Student: How does the starting design, a 68-residue minibinder, sit on orotidine 5'-phosphate decarboxylase from Atribacterota?

Target: MNFADRISLCIQKFGPLVLGLDPHIEYLPRFILEQELKEKGKTWEALAQAVTLTNNKLLDELQDTVGMIKIQMAFYEMLGIPGMSALKSTIEHARNLGYIIILDGKRNDISSTALAYARGYLSSVSFPGGQIESFWKVDALTINPYLGEDGLRPFIDEAGKTDKGIFVLCRTSNRSAPTVQDVSGPEKVYVKVAQMVEALGEKMIGESGFSSIGIVVGATYPDDLKLLRTNFPSLLFLIPGVGAQKGYIKSLANAFRDDGLGAIVNVSRDVIFAYREDLNNESGVGFEKKARERAIYYQERFWELFR

Starting design: DEALKRLRRRIRKADFLEKVELFKEILANPDSPEDIKKAARIRMGFQLFFLGKKYLSPEEYEEVKRML

This is the structural model for those sequences.
């Protein structure tokens, strides 16, 4: 069973929502953060442990509602070694609960450097006397396509060895996305990226009809979403940024195949920090229950697209 | 090869039918919290959409659909 088949089964079981674990420090539940600061002082360890505890409560609470997570590495890297320990602990907890784990690192390199990244996240590290499974036991990694095919190939090859997946940045939702992505020769840059990803993944198509090598496609360009779904039927879409762009939820129908498969939709802040809408809950006690309520809300909105 | 494909199909059907029964139990229990019932409806909604017509009779399908 390849990565794309695992995603497709997860959509059938839970719906297409991906829980984004992007722990903005300023939004952490105060009852968790203040306790760690009291115990450990104003230290990197206190911040990282607050992140770990916050993530664990979310993972425990949402396991009946969401089957997939995406972890944005930047929020852990900014906390140094303790932050990387929080990332490790979060991944271990999510694996034990059975989540599909997408690591959002946007890695980019070529040759032996790309291979080192790929071995650390997707496959294994070899040495005289043996090999050891990748330290980061995740199911997929996000990758920047800027360096072209020979930048992607090492990641694709290593992911293929372990039935893992890749999501390549294709059409992003940010305001300045057109500056590069809409540059056109005979075709726009983002279309060229999709063509390259389709070709590189053609021998990795599973029983679902999808490749384990997918693309990142933002919700803010509904016509581009439809164009990509139509022209690239074997690509899985990872769709970020919907929480900030709720007006685009209905047009997400454009991202799905007629059978309801083909896309997963990430929401982070609007789910995991939904408790902040209650101005009377400054402590954040029960924040995970509010997050569950919001995840149900999003899965219901997505289910309405299939009715 | 064909025997293995038939076995996997039977397992997938049994798994789906078990979830239909669990869904009915959750909704029938007056002690089930409302958020648990809502989550169960959403999950059954997806599973019914993808698998319902494949594994349920038309009458069974409509029964489960009415419970959503």
């Amino acid at each position: 069973m390849n990565f794309a088949d695992r995603i497709s089964l997860c959509i059938q079981k839970f719906g297409p929502l991906v829980l984004g674990l992007d722990p903005h420090i300023e939004y952490l539940p105060r009852f968790i953060l203040e306790q760690e600061l009291k115990e450990k002082g104003k230290t990197w360890e206190a911040l990282a442990q607050a992140v770990t505890l916050t993530n664990n409560k979310l993972l425990d609470e949402l396991q009946d509602t969401v089957g997939m997570i995406k972890i944005q590495m930047a929020f852990y890297e900014m906390l140094g070694i303790p932050g990387m320990s929080a990332l490790k602990s979060t991944i271990e907890h999510a694996r034990n609960l059975g989540y599909i784990i997408i690591l959002d690192g946007k890695r980019n390199d070529i040759s032996s450097t790309a291979l080192a990244y790929a071995r650390g996240y997707l496959s294994s590290v070899s040495f005289p006397g043996g090999q050891i499974e990748s330290f980061w036991k995740v199911d997929a990694l996000t990758i920047n396509p800027y360096l072209g095919e020979d930048g992607l190939r090492p990641f694709i090859d290593e992911a293929g060895k372990t039935d893992k997946g890749i999501f390549v940045l294709c059409r992003t939702s940010n305001r300045s996305a057109p500056t590069v992505q809409d540059v056109s020769g005979p075709e726009k840059v983002y279309v060229k990226v999709a063509q390259m990803v389709e070709a590189l993944g053609e021998k990795m198509i599973g029983e679902s009809g999808f490749s384990s090598i997918g693309i990142v496609v933002g919700a803010t360009y509904p016509d581009d979403l439809k164009l990509l779904r139509t022209n690239f039927p074997s690509l899985l879409f990872l769709i970020p940024g919907v929480g900030a762009q709720k007006g685009y939820i209905k047009s997400l129908a454009n991202a799905f195949r007629d059978d309801g498969l083909g896309a997963i939709v990430n929401v982070s802040r609007d789910v995991i920090f939904a408790y902040r809408e209650d101005l009377n809950n400054e402590s954040g006690v029960g924040f995970e229950k509010k997050a569950r309520e919001r995840a149900i809300y999003y899965q219901e909105r997505f289910w309405e697209l299939f009715r | 090869d064909e025997a293995l494909k038939r076995l996997r199909r039977r397992i997938r059907k049994a798994d789906f039918l078990e979830k239909v029964e669990l869904f009915k139990e959750i909704l029938a229990n007056p002690d089930s919290p409302e958020d648990i019932k809502k989550a169960a409806r959403i999950r059954m909604g997806f599973q019914l959409f993808f698998l319902g017509k494949k594994y349920l009779s038309p009458e069974e399908y409509e029964e489960v659909k009415r419970m959503l």

Tutor: Mainly through its third helix. Binder Ile42, Phe46, Phe49 and Phe50 cover a largely hydrophobic patch that includes target Phe14, Leu261, Trp303 and Phe306. Binder Asp35 and Lys38 form salt bridges with target Arg292 and Glu300, respectively. All structures and binding effects here are computed estimates, untested by experiment.

Student: What happens with A39T and Q47M together?

Tutor: Computed binding goes up sharply. Binder Ala39 rested against target Ile296; threonine brings a hydroxyl and hydrogen-bonds to target Thr65 and Arg292. Binder Gln47 only grazed target Gln12 and Lys13, whereas Met47 packs against Lys13 and makes a backbone hydrogen bond with Gln12. Either swap could be responsible, and both enter the working design.

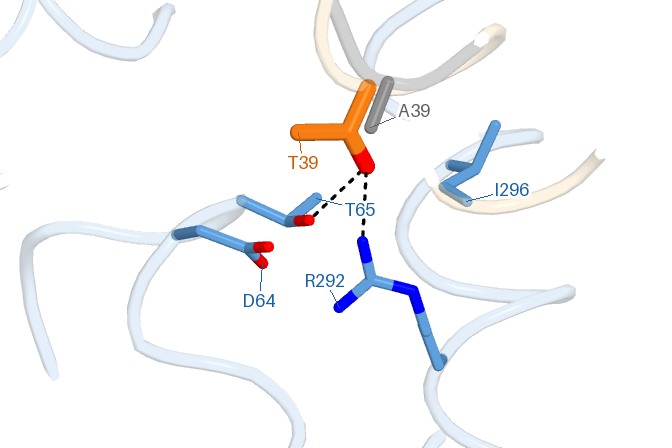
A39T beside target Asp64, Thr65, Arg292 and Ile296, with the old side chain gray, the new one orange and target residues blue. Dashes in these pictures mark polar contacts in a single prediction; the text counts only contacts that most of the models share.

Student: And F46L, in that same helix?

Tutor: Computed binding goes down. Binder Phe46 reached target Phe14, Gly15, Pro16, Trp303 and Phe306. Leucine keeps the last two and adds Gln299 but loses the rest, probably because it cannot span the patch as a ring does.

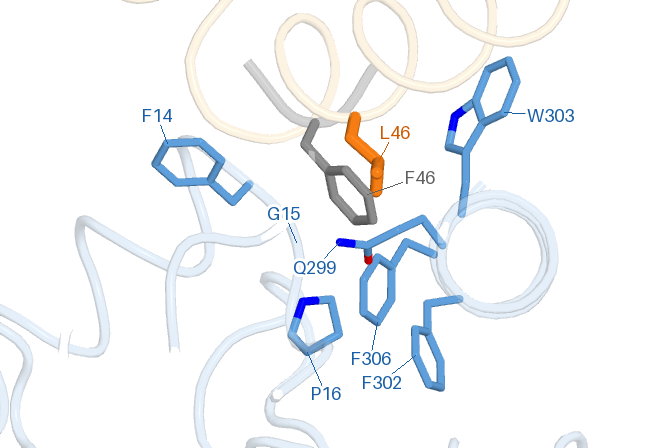
F46L among target Phe14, Gly15, Pro16, Gln299, Phe302, Trp303 and Phe306.

Student: What about I36L?

Tutor: It sends computed binding up, so Leu36 joins the working design. Both side chains only brush target Asp64 and Arg292, so the local contacts don't explain it. Elsewhere, binder Lys5 gains a salt bridge with target Asp60, and binder Asp35 is no longer close to the like-charged target Glu61, which may help.

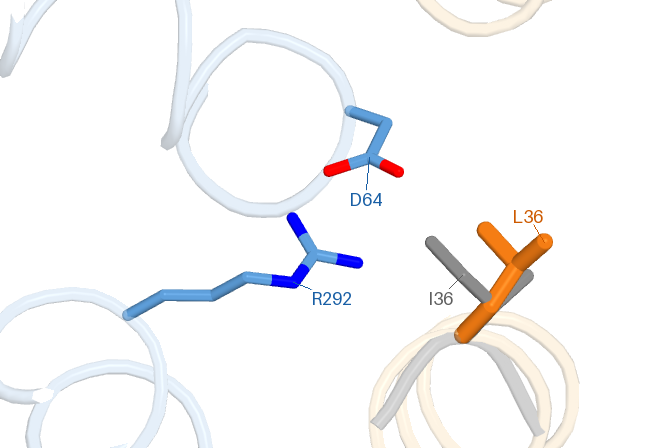
I36L near target Asp64 and Arg292.

Student: How does F50N fare?

Tutor: Computed binding goes down steeply. Binder Phe50 lay against target Ile11, Gln12, Gly260 and Leu261, and asparagine retains only Gln12. A small polar group likely leaves that hydrophobic surface uncovered.

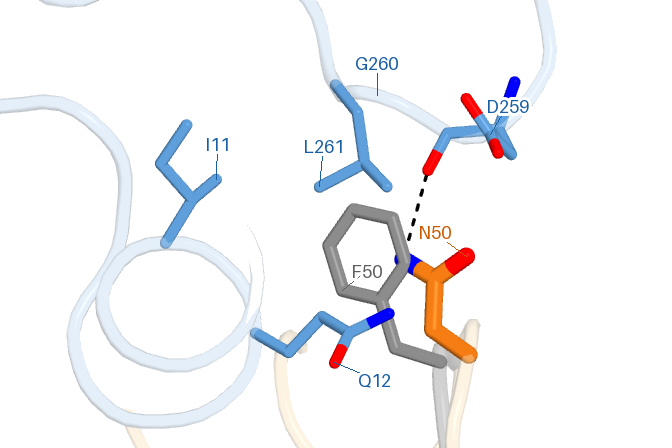
F50N with target Ile11, Gln12, Asp259, Gly260 and Leu261.

Student: Suppose we combine R8N and R43K.

Tutor: That variant's computed binding goes far down, and the binder shifts position. Arg8, in its first helix, formed salt bridges with target Glu61 and Asp64; neutral asparagine holds no steady contact. Binder Arg43 hydrogen-bonded to the backbone of target Lys13 and Asp64, while lysine keeps only the bond to Asp64. Either loss could matter.

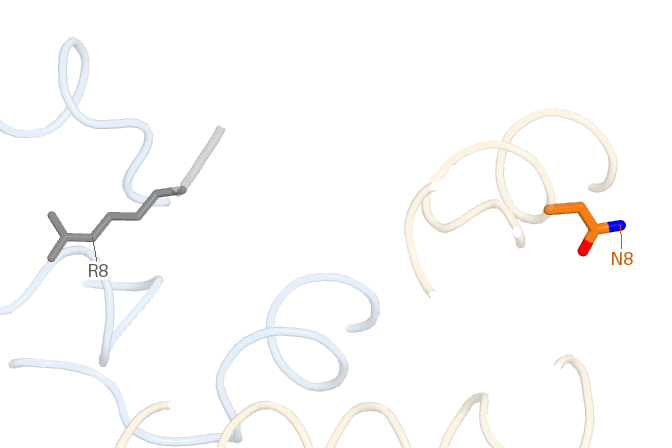
R8N, with the old binder laid onto the new pose and no target residue close enough to draw.

Student: And L36A with L51E?

Tutor: Down goes computed binding, by a lot. Binder position 36 stays marginal, with alanine just grazing target Arg292. Binder Leu51 packed against target Gln12, which glutamate hardly reaches, and the salt bridges to target Asp60 and Glu61 disappear. The lost packing may contribute, but the swaps can't be separated.

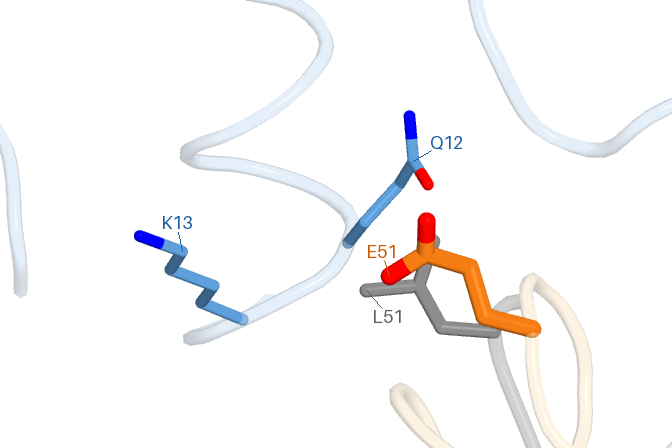
L51E beside target Gln12 and Lys13.

Student: What does R9H do in the first helix?

Tutor: Computed binding holds about level. Binder Arg9 only skimmed target Gln63 and Leu97. Histidine adds a hydrogen bond to Gln63, perhaps too exposed to water to count for much. The working design keeps arginine.

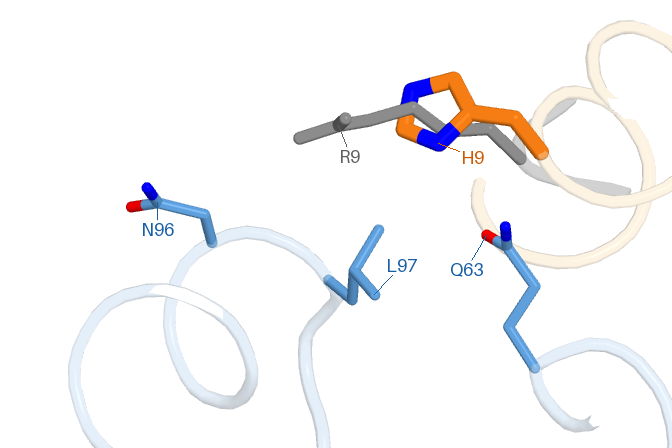
R9H near target Gln63, Asn96 and Leu97.

Student: How about G45W plus F50L?

Tutor: Together they take computed binding a long way down. Binder Trp45 packs against target Trp303, which glycine scarcely met. Binder Leu50 keeps target Ile11, Gln12 and Gly260 but loses Leu261, as asparagine did. Position 50 may need phenylalanine's reach, though the bulky tryptophan could also be responsible.

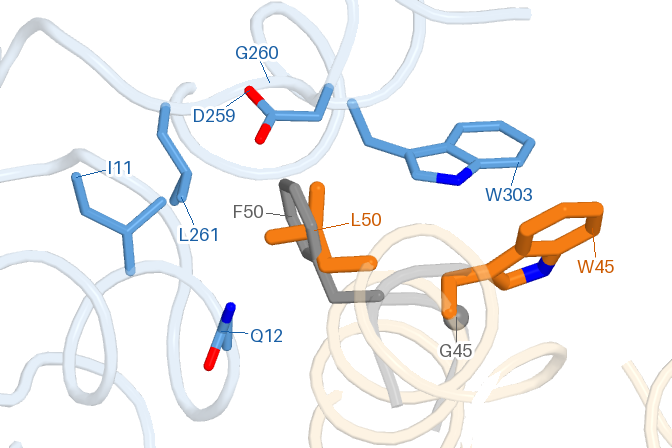
F50L and G45W with target Ile11, Gln12, Asp259, Gly260, Leu261 and Trp303.

Student: What if the swap is R9G?

Tutor: Then computed binding goes down. Arginine's light contacts with target Gln63 and Leu97 give way to faint ones with target Met1 and Leu9. Since histidine was tolerated, lost charge is an unlikely explanation; flexible glycine may instead loosen the binder's first helix.

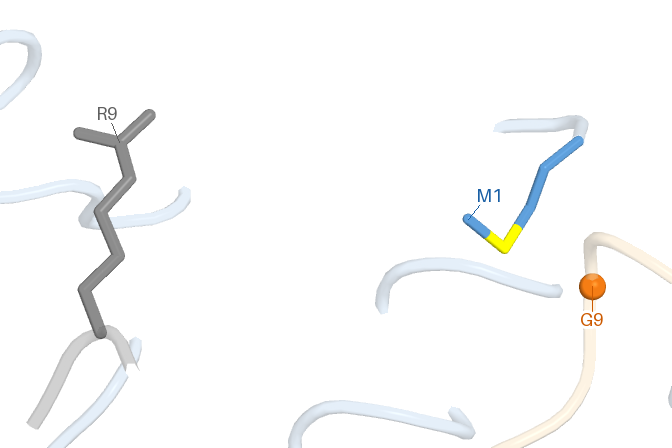
R9G near target Met1, with the old binder laid onto the new pose.

Student: And R12Y, further along that helix?

Tutor: With tyrosine, computed binding goes down. Binder Arg12 packed against target Phe14 and Tyr99 and hydrogen-bonded to the backbone of target Gln63, Val66, Gly67, Leu97 and Gly98. Tyrosine makes no lasting contact. Arginine's spread of hydrogen-bond donors seems suited to those backbone carbonyls in a way a hydroxyl is not.

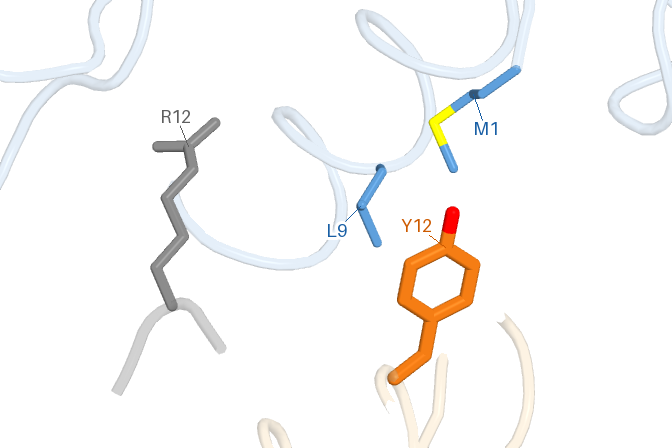
R12Y with target Met1 and Leu9, the old binder laid onto the new pose.

Student: Back in the third helix, what about F49L?

Tutor: It drives computed binding down sharply. Binder Phe49 packed against target Trp303 and Phe306, while leucine merely grazes Phe306. These aromatic residues appear to favor a broad, flat partner.

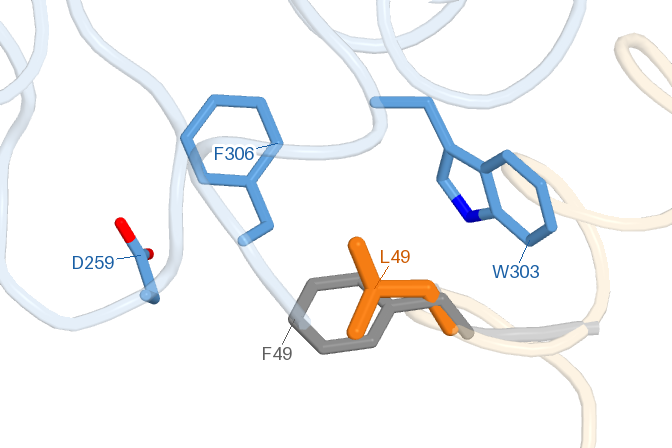
F49L near target Asp259, Trp303 and Phe306.

Student: What does R43K do alone?

Tutor: Computed binding goes down heavily. Lysine still touches target Phe14 and bonds to the backbone of target Asp64, but loses arginine's hydrogen bond and packing with target Lys13. The charge is unchanged, so arginine's ability to bridge separate backbone sites probably matters. This swap could also account for the earlier drop with R8N.

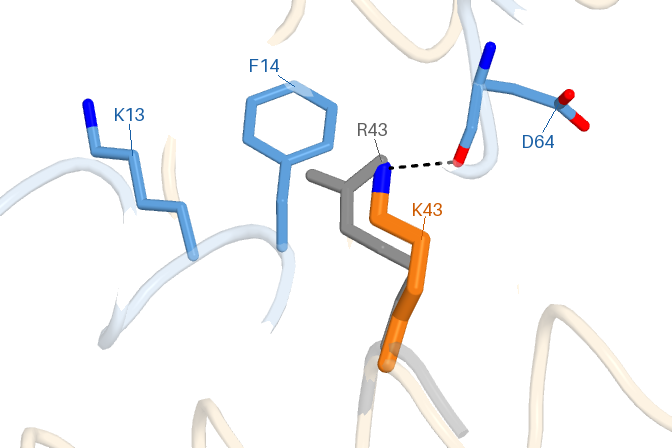
R43K beside target Lys13, Phe14 and Asp64.

Student: And R9K paired with F46N?

Tutor: Computed binding goes far down, and the complex has no reliable predicted arrangement, so new contacts can't be described. Binder Arg9 was peripheral, while Phe46 sat between target Phe14 and Trp303. Making that central position small and polar is the likelier cause, though this variant doesn't isolate it.

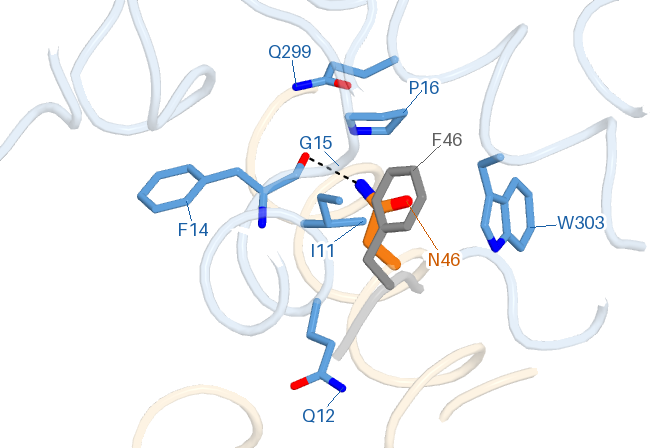
F46N with target Ile11, Gln12, Phe14, Gly15, Pro16, Gln299 and Trp303.

Student: What comes of R8Y with I42F?

Tutor: Computed binding goes down a great deal, and the binder moves. Binder Tyr8 only brushes target Gln12, abandoning arginine's salt bridges to target Glu61 and Asp64. Binder Ile42 fitted against target Ile296, Gln299 and Glu300, but phenylalanine finds no stable contact. Lost charge, added bulk or both may be responsible.

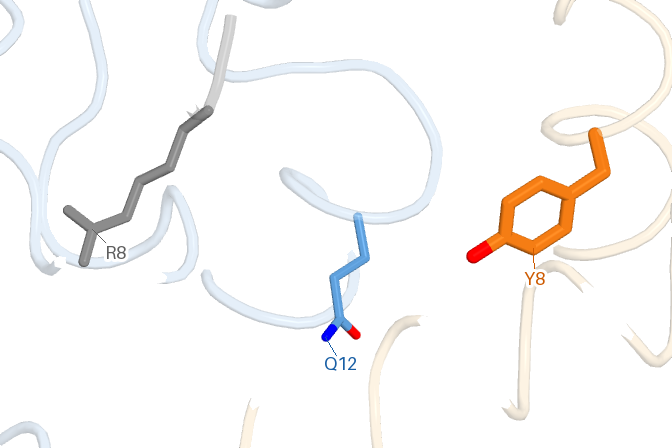
R8Y near target Gln12, with the old binder laid onto the new pose.

Student: Which design comes out best overall?

Tutor: The one carrying I36L, A39T and Q47M. Its computed binding is far above the start's, and its interface is confidently predicted.

Final design: DEALKRLRRRIRKADFLEKVELFKEILANPDSPEDLKKTARIRMGFMLFFLGKKYLSPEEYEEVKRML

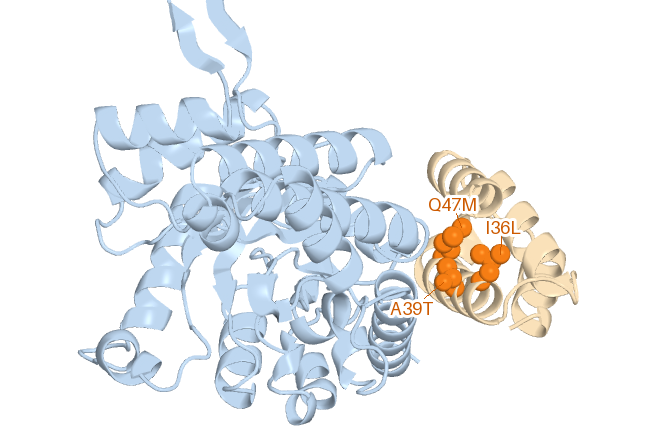
The whole final complex, with the target pale blue, the binder pale orange and the changed side chains as orange spheres.

Student: So what does this target want from a binder?

Tutor: The predictions favor phenylalanines at binder positions 46, 49 and 50, covering target Phe14, Leu261, Trp303 and Phe306. They favor arginines at binder positions 12 and 43 for hydrogen bonds to the target's backbone. Leucine is preferred at binder position 36, as is the pairing of Thr39 with Met47. Less certainly, since they were only changed in paired swaps, binder Arg8 suits target Glu61 and Asp64, and binder Ile42 and Leu51 supply useful packing. Avoid smaller or polar replacements for the phenylalanines, lysine at 43, tyrosine at 12 and glycine at 9.